The target is the PH domain of human Rho GTPase-activating protein 10. The site is mostly a face of beta strands, where hydrophobic side chains lie among polar and charged ones, together with neighboring loop residues.

The target sequence is: QFTAEGYLYVQEKRPAPFGSSWVKHYCMYRKAAKKFNMIPFEHRSGGKLGDGEVFFLKECTKRHTDSIDRRFCFDIEAADRPGVSLTMQAFSEEERKQWLEALGGKEA

The binder is a nanobody, which starts as: DVQLQASGGGSVQAGGSLRLSCVASQNIDSDDFLGWYRQVPGSQRERVALIFAGLIFYAGSVEGRFTISRDNAKNSIYLQMNNLKPEDSAVYYCRALFDKYYWGQGTQVTVSS

Structure prediction before any mutation:
Amino acid sequence: QFTAEGYLYVQEKRPAPFGSSWVKHYCMYRKAAKKFNMIPFEHRSGGKLGDGEVFFLKECTKRHTDSIDRRFCFDIEAADRPGVSLTMQAFSEEERKQWLEALGGKEA
Amino acid sequence: DVQLQASGGGSVQAGGSLRLSCVASQNIDSDDFLGWYRQVPGSQRERVALIFAGLIFYAGSVEGRFTISRDNAKNSIYLQMNNLKPEDSAVYYCRALFDKYYWGQGTQVTVSS
Repeated sequence: QFTAEGYLYVQEKRPAPFGSSWVKHYCMYRKAAKKFNMIPFEHRSGGKLGDGEVFFLKECTKRHTDSIDRRFCFDIEAADRPGVSLTMQAFSEEERKQWLEALGGKEA
Repeated sequence: DVQLQASGGGSVQAGGSLRLSCVASQNIDSDDFLGWYRQVPGSQRERVALIFAGLIFYAGSVEGRFTISRDNAKNSIYLQMNNLKPEDSAVYYCRALFDKYYWGQGTQVTVSS
């Protein structure tokens, strides 16, 4: 089965008055199991590595720029987390296309 | 239920080496988070090393001295510990994230001066 792997920014909600922050994660998707694994990764001298997280994919949807003020975004819904949606940002349009293809993503 | 069995601890003089092993009761794959942690009495467990896909992480205190690896065919994770120091003395635990987190039983490492 096809596997996708690489870095993505993941939107992290912050308490008011702070807006969202975007945290870089190293991610891997295994299509056969619809298993998405990610870990927050801050690569700096002396940087800290967050804890890993797994979820099982339900749906992936491309985000258009006019619906979010950031390029190359897409949303993921997890089957094991009803009502929860994660917004991801790839590093380029080409990378977003690769992720959408691997995840079976749709237009919104 | 998933079991993780850690082994390979022991006593060694400073400068010595040990190799820890951890065997999982289910298949492991590259998308699993596999790591080694250690704990001294009265402290929280601290992450020593992690392997996930193409990513490997080491705590700064062990970088260059410890090496994490895996053998998927044997459902095993390893920690090669070289140039051991007394401050490396601790109980070492393996940890895996499959569908949820699982911990192994600890294996004691004691490094004497």

Residues are numbered sequentially along each chain, without an antibody scheme. All structures and binding effects here are a prediction model's plausible guesses, and none has been measured. Each round is compared with the baseline, the best design up to that point.

Round 1 tries D31M, which is predicted to be severely damaging. The binder's Asp31, in CDR1, rests against the target's Met28 and Arg30 and forms a salt bridge with the arginine. Methionine cannot supply that charge pairing, a likely reason the variant finds no reliable pose.

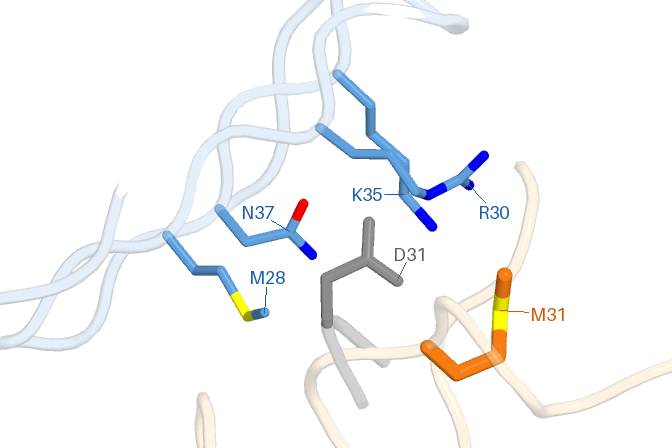
D31M is overlaid on the earlier pose near target Met28, Arg30, Lys35 and Asn37, with the old side chain gray, the new one orange and target residues blue. Each close-up shows one of several predicted models, with close polar atoms joined by dashes; only those that persist from model to model count as bonds in the text.

With L97N in round 2, predicted binding is greatly reduced. Leu97, in the binder's CDR3, lies across the target's Gly52, Glu53 and Val54. Asparagine is similar in size but polar, so it probably makes a poor cover for this patch, and no convincing complex emerges.

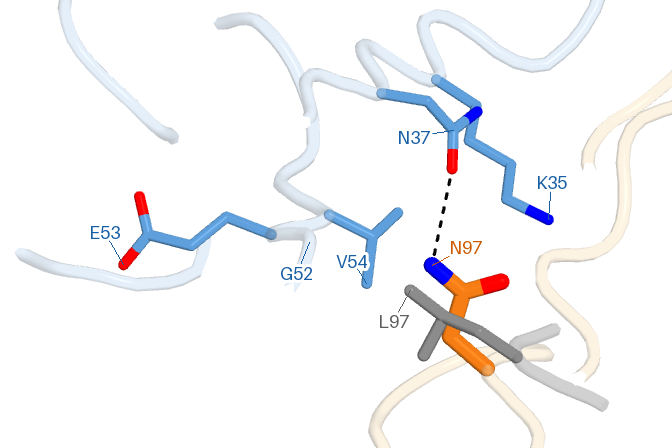
L97N is shown with target Gly52, Glu53 and Val54.

F33D, in round 3, ranks far worse. The CDR1 ring of Phe33 sits on the target's Asn37, Met38, Ile39 and Gly52. Aspartate would put a charge, costly to strip of water, beside hydrophobic Ile39, which may be why the model cannot place this binder with confidence.

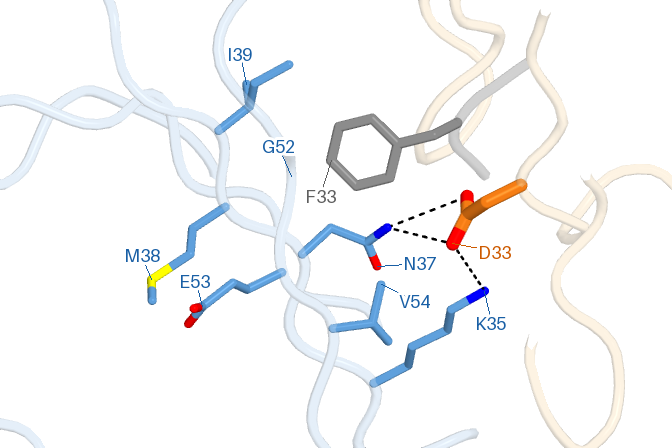
F33D is shown with target Asn37, Met38, Ile39 and Gly52.

Round 4 combines F33L + L97N and is predicted to destabilize the complex greatly. Both binder residues normally touch the target's Gly52, and the pose is again uncertain. Since L97N does this alone, we learn little about leucine at position 33.

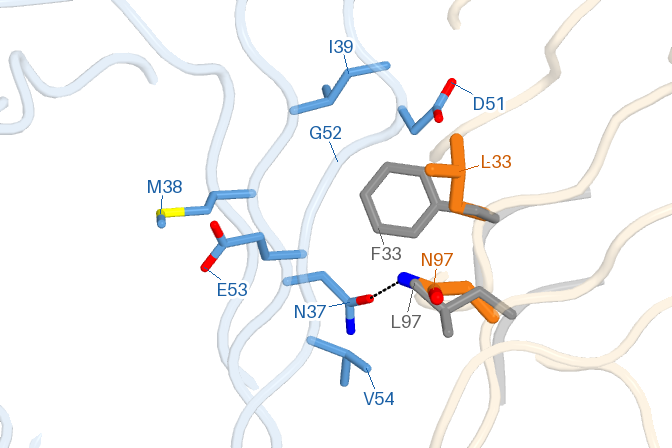
F33L + L97N is shown with target Asn37 to Ile39 and Asp51 to Val54.

In round 5, F52I ranks far below the baseline. The binder's Phe52, in CDR2, spans the target's Tyr26, Met28, Asn37 and Ile39. Isoleucine leaves no dependable pose despite being hydrophobic, suggesting that the ring's breadth and flat shape matter.

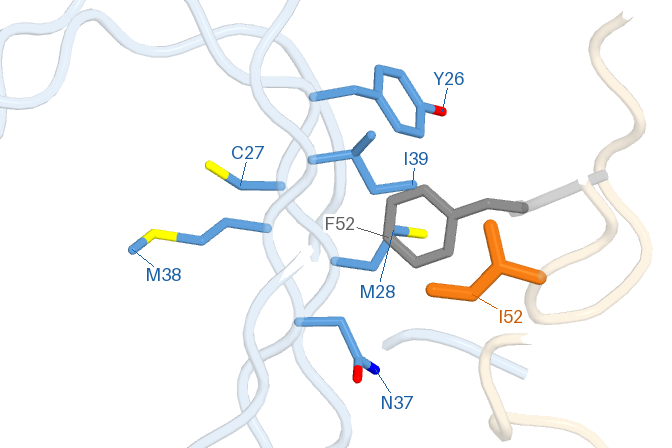
F52I is shown with target Tyr26, Met28, Asn37 and Ile39.

D29S, in round 6, is predicted to be tolerated, with no clear gain. Aspartate and serine at this CDR1 position both merely graze the target's Arg30, so the charge seems to contribute little here. The starting design remains the baseline.

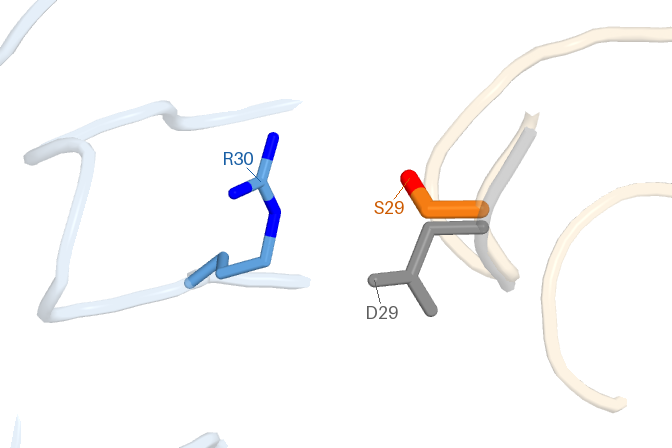
D29S is shown beside target Arg30.

Round 7 tests F52I + L97I, and predicted binding is sharply reduced. The substitutions alter the binder's contacts around the target's Met28 and Val54, and no trustworthy pose results. F52I is sufficient for that, so the effect of isoleucine at position 97 remains unknown.

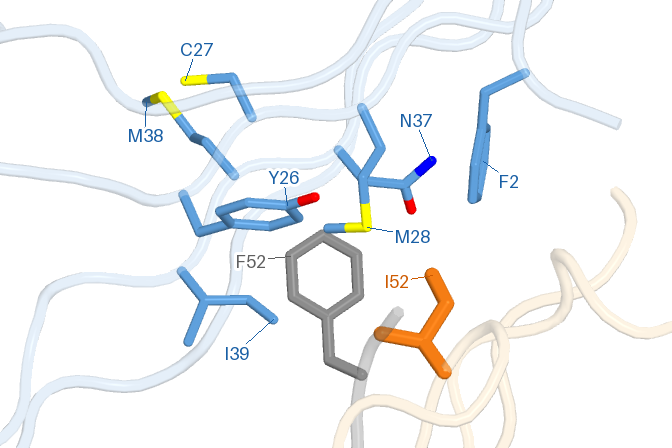
The F52I substitution is shown with target Tyr26, Met28, Asn37 and Ile39.

D31I ranks worse in round 8. Isoleucine makes no lasting contact where aspartate paired with the target's Arg30, and the binder shifts. Its Asp32 takes over that salt bridge and touches target Asn37, while its Ser30 backbone hydrogen-bonds to target Lys35. However, its Phe33 leaves target Asn37, Met38 and Ile39. Recruiting a neighboring acid apparently comes at the expense of packing.

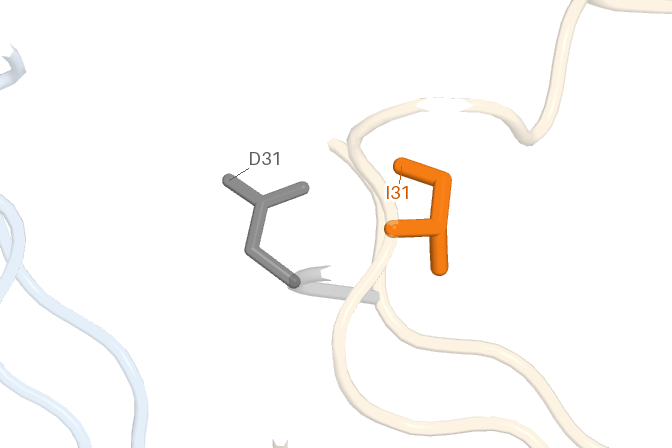
D31I is shown with the old binder overlaid on the new pose and no target residue near enough to draw.

Round 9 introduces L50F + D99L, which is predicted to be damaging. In CDR2, Phe50 presses against the target's Ile39 and Leu49, which leucine only brushed. In CDR3, Leu99 reaches target Phe56, where aspartate had only skimmed Val54. These added hydrophobic contacts do not explain the decline, and neither substitution can be singled out.

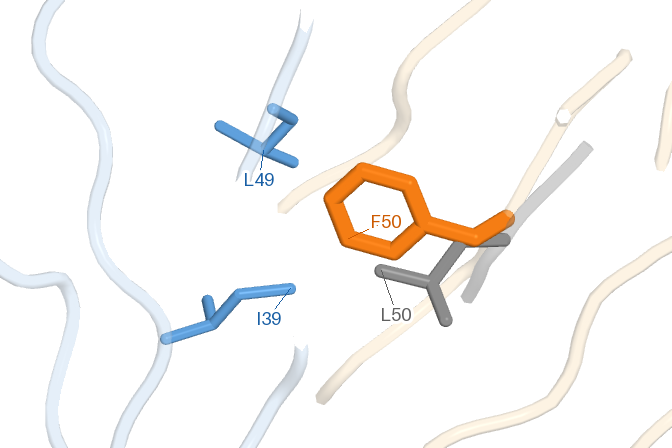
The L50F substitution is shown with target Ile39 and Leu49.

G54R, in round 10, is predicted to be advantageous and enters the baseline. This CDR2 position keeps its backbone hydrogen bond to the target's Glu5, while the binder's Asp29 gains a salt bridge with target Arg30. A positive charge near Glu5 is plausibly favorable, although no salt bridge between them appears at this stage.

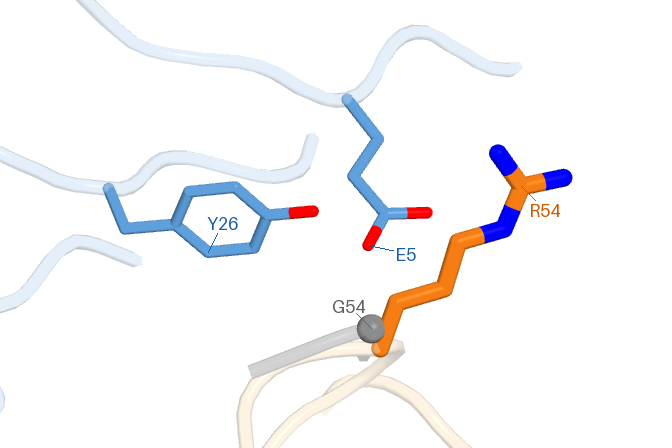
G54R is shown with target Glu5 and Tyr26.

For F57Y + Y101F in round 11, predicted binding is much reduced. Tyr57, in CDR2, still touches the target's Leu49, and the binder's Ala53 picks up target Met28. In CDR3, Phe101 lies against target Asp51 but lacks the hydroxyl for tyrosine's hydrogen bond to the target's Gly52 backbone. That loss is a reasonable suspect, though the added hydroxyl at position 57 could also be costly.

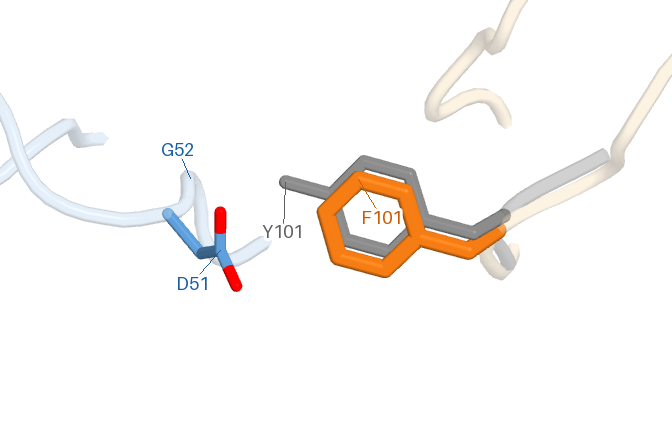
The Y101F substitution is shown with target Asp51 and Gly52.

Round 12 tries R54N, which is predicted to destabilize the complex. The backbone hydrogen bond to the target's Glu5 disappears, and asparagine finds no stable partner, though the binder's Ala53 gains contact with target Met28. Arginine outranks both glycine and asparagine, consistent with a preference for a long, positive side chain.

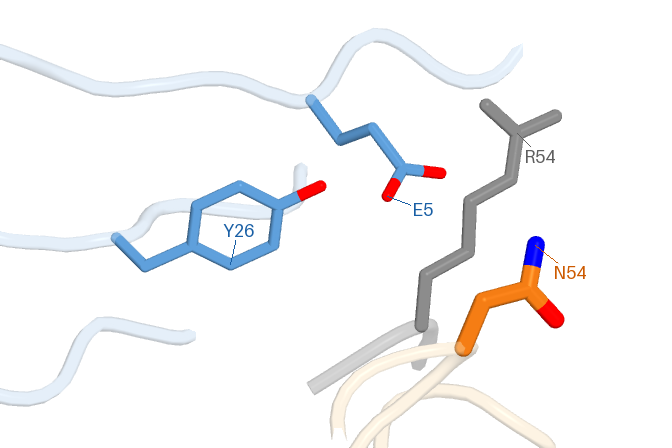
R54N is shown with target Glu5 and Tyr26.

A53Y leaves predicted binding essentially unchanged in round 13. Alanine at this CDR2 position touches the target's Glu5, and tyrosine extends to Tyr26 and Met28 as well. There seems to be room for a ring but no reward for it, so alanine stays.

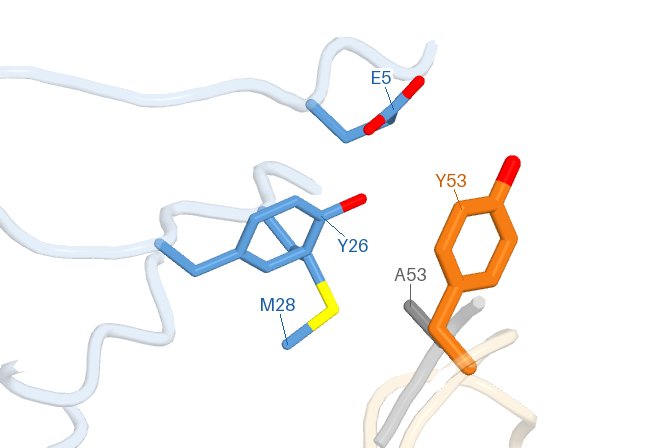
A53Y is shown with target Glu5, Tyr26 and Met28.

In round 14, F52I + Y101L is predicted to be very damaging. Ile52 retains only the target's Met28 from phenylalanine's broad footprint, and Leu101 loses the bond to the target's Gly52 backbone. The binder's Asp31 gains target Phe2 and Lys35, and its Tyr37 hydrogen-bonds to target Asp51, evidently without compensating. Because F52I is harmful alone, the share due to Y101L is unclear.

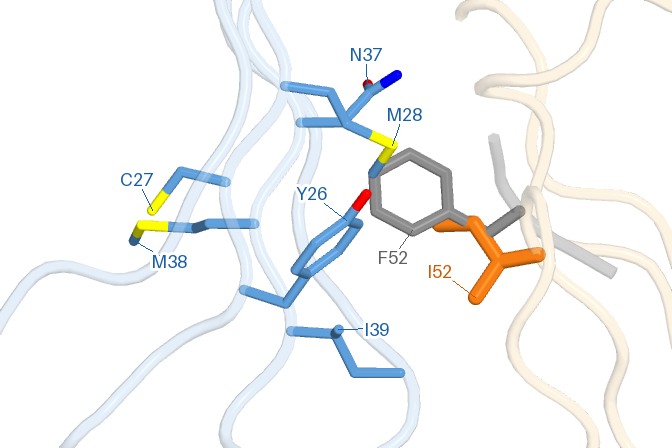
The F52I substitution is shown with target Tyr26, Met28, Asn37 and Ile39.

F33Y + F98I ranks about level with the baseline in round 15 and is not kept. Tyr33 preserves the ring's contacts, adds the target's Met28 and hydrogen-bonds to its Met38 backbone. In CDR3, Ile98 makes a backbone hydrogen bond to target Lys35, which phenylalanine scarcely met. The binder's Asp31 and Ala53 reach target Phe2, and Asp31 pairs with target Lys35, but its Phe52 loses target Asn37. Gains and losses may cancel.

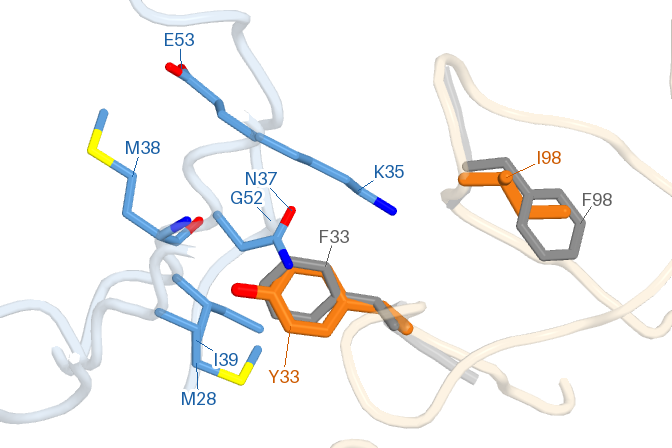
F33Y + F98I is shown with target Met28, Lys35, Asn37, Met38, Ile39 and Gly52.

Round 16 makes D29Y, and predicted binding is improved. Tyrosine trades the salt bridge with the target's Arg30 for packing against it. Aromatic rings often sit well against arginine, which would fit a position where aspartate and serine ranked alike. Tyr29 joins Arg54 in the baseline.

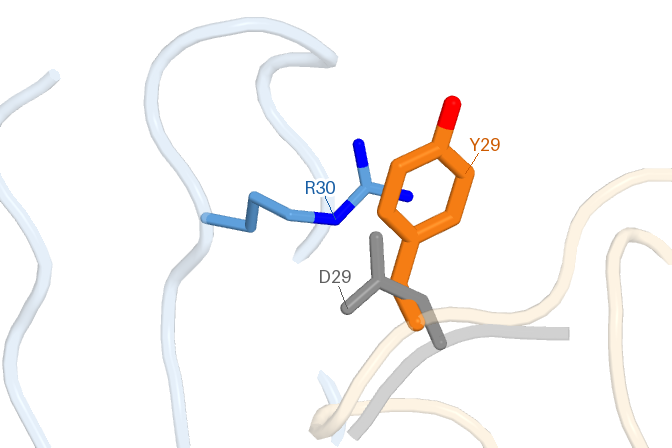
D29Y is shown beside target Arg30.

F33Q + D99M, in round 17, is predicted to stabilize the complex, and both substitutions are kept. Gln33 still touches the target's Ile39 and replaces the ring's other packing with hydrogen bonds to target Asn37 and the Met38 backbone. Unlike aspartate, it is neutral and can donate hydrogen bonds. Met99 settles on target Val54 and Phe56, a natural match for a flexible hydrophobic chain. The binder's Arg47 gains a salt bridge with target Asp51 and its Phe52 reaches target Met38, while hydrogen bonds from its Asp31, Phe98 and Tyr101 to target Asn37, Lys35 and Asp51, respectively, are lost. Credit cannot be divided between the two substitutions.

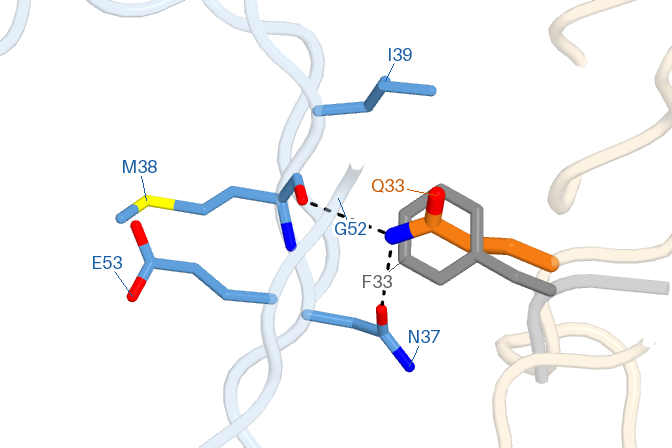
The F33Q substitution is shown with target Asn37, Met38, Ile39 and Gly52.

The best design overall carries D29Y + F33Q + G54R + D99M. It ranks far better than the start, with a confidently predicted interface in which its Arg54 also forms a salt bridge with the target's Glu5.

Its sequence is: DVQLQASGGGSVQAGGSLRLSCVASQNIYSDDQLGWYRQVPGSQRERVALIFARLIFYAGSVEGRFTISRDNAKNSIYLQMNNLKPEDSAVYYCRALFMKYYWGQGTQVTVSS

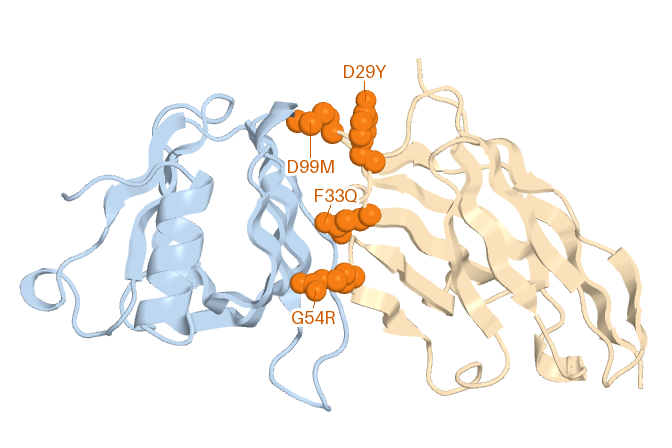
The final complex has the target in pale blue, the binder in pale orange and the changed side chains as orange spheres.

Against this target, the predictions favor a broad aromatic ring at binder position 52 over target Tyr26, Met28 and Ile39, and leucine at 97 over target Gly52 to Val54. They favor aspartate at 31 and tyrosine at 29 facing target Arg30, and arginine at 54 facing target Glu5. Position 33 appears to accept a ring or a neutral amide, with glutamine preferred in the company of methionine at 99. Tyr101 seems worth keeping for its bond to the target's Gly52 backbone, though it was only changed alongside other residues. The binder's Arg47 and Arg95 pair with target Asp51, and its Leu55 and Phe57 cover target Leu49, but the arginines and Leu55 were never varied.

The predictions argue against hydrophobic replacements at binder position 31, aspartate at 33, isoleucine at 52, and asparagine at 54 or 97. Extra contact alone does not ensure a better rank: the favored side chains appear to match the shape, charge and hydrogen-bonding needs of the patch they face.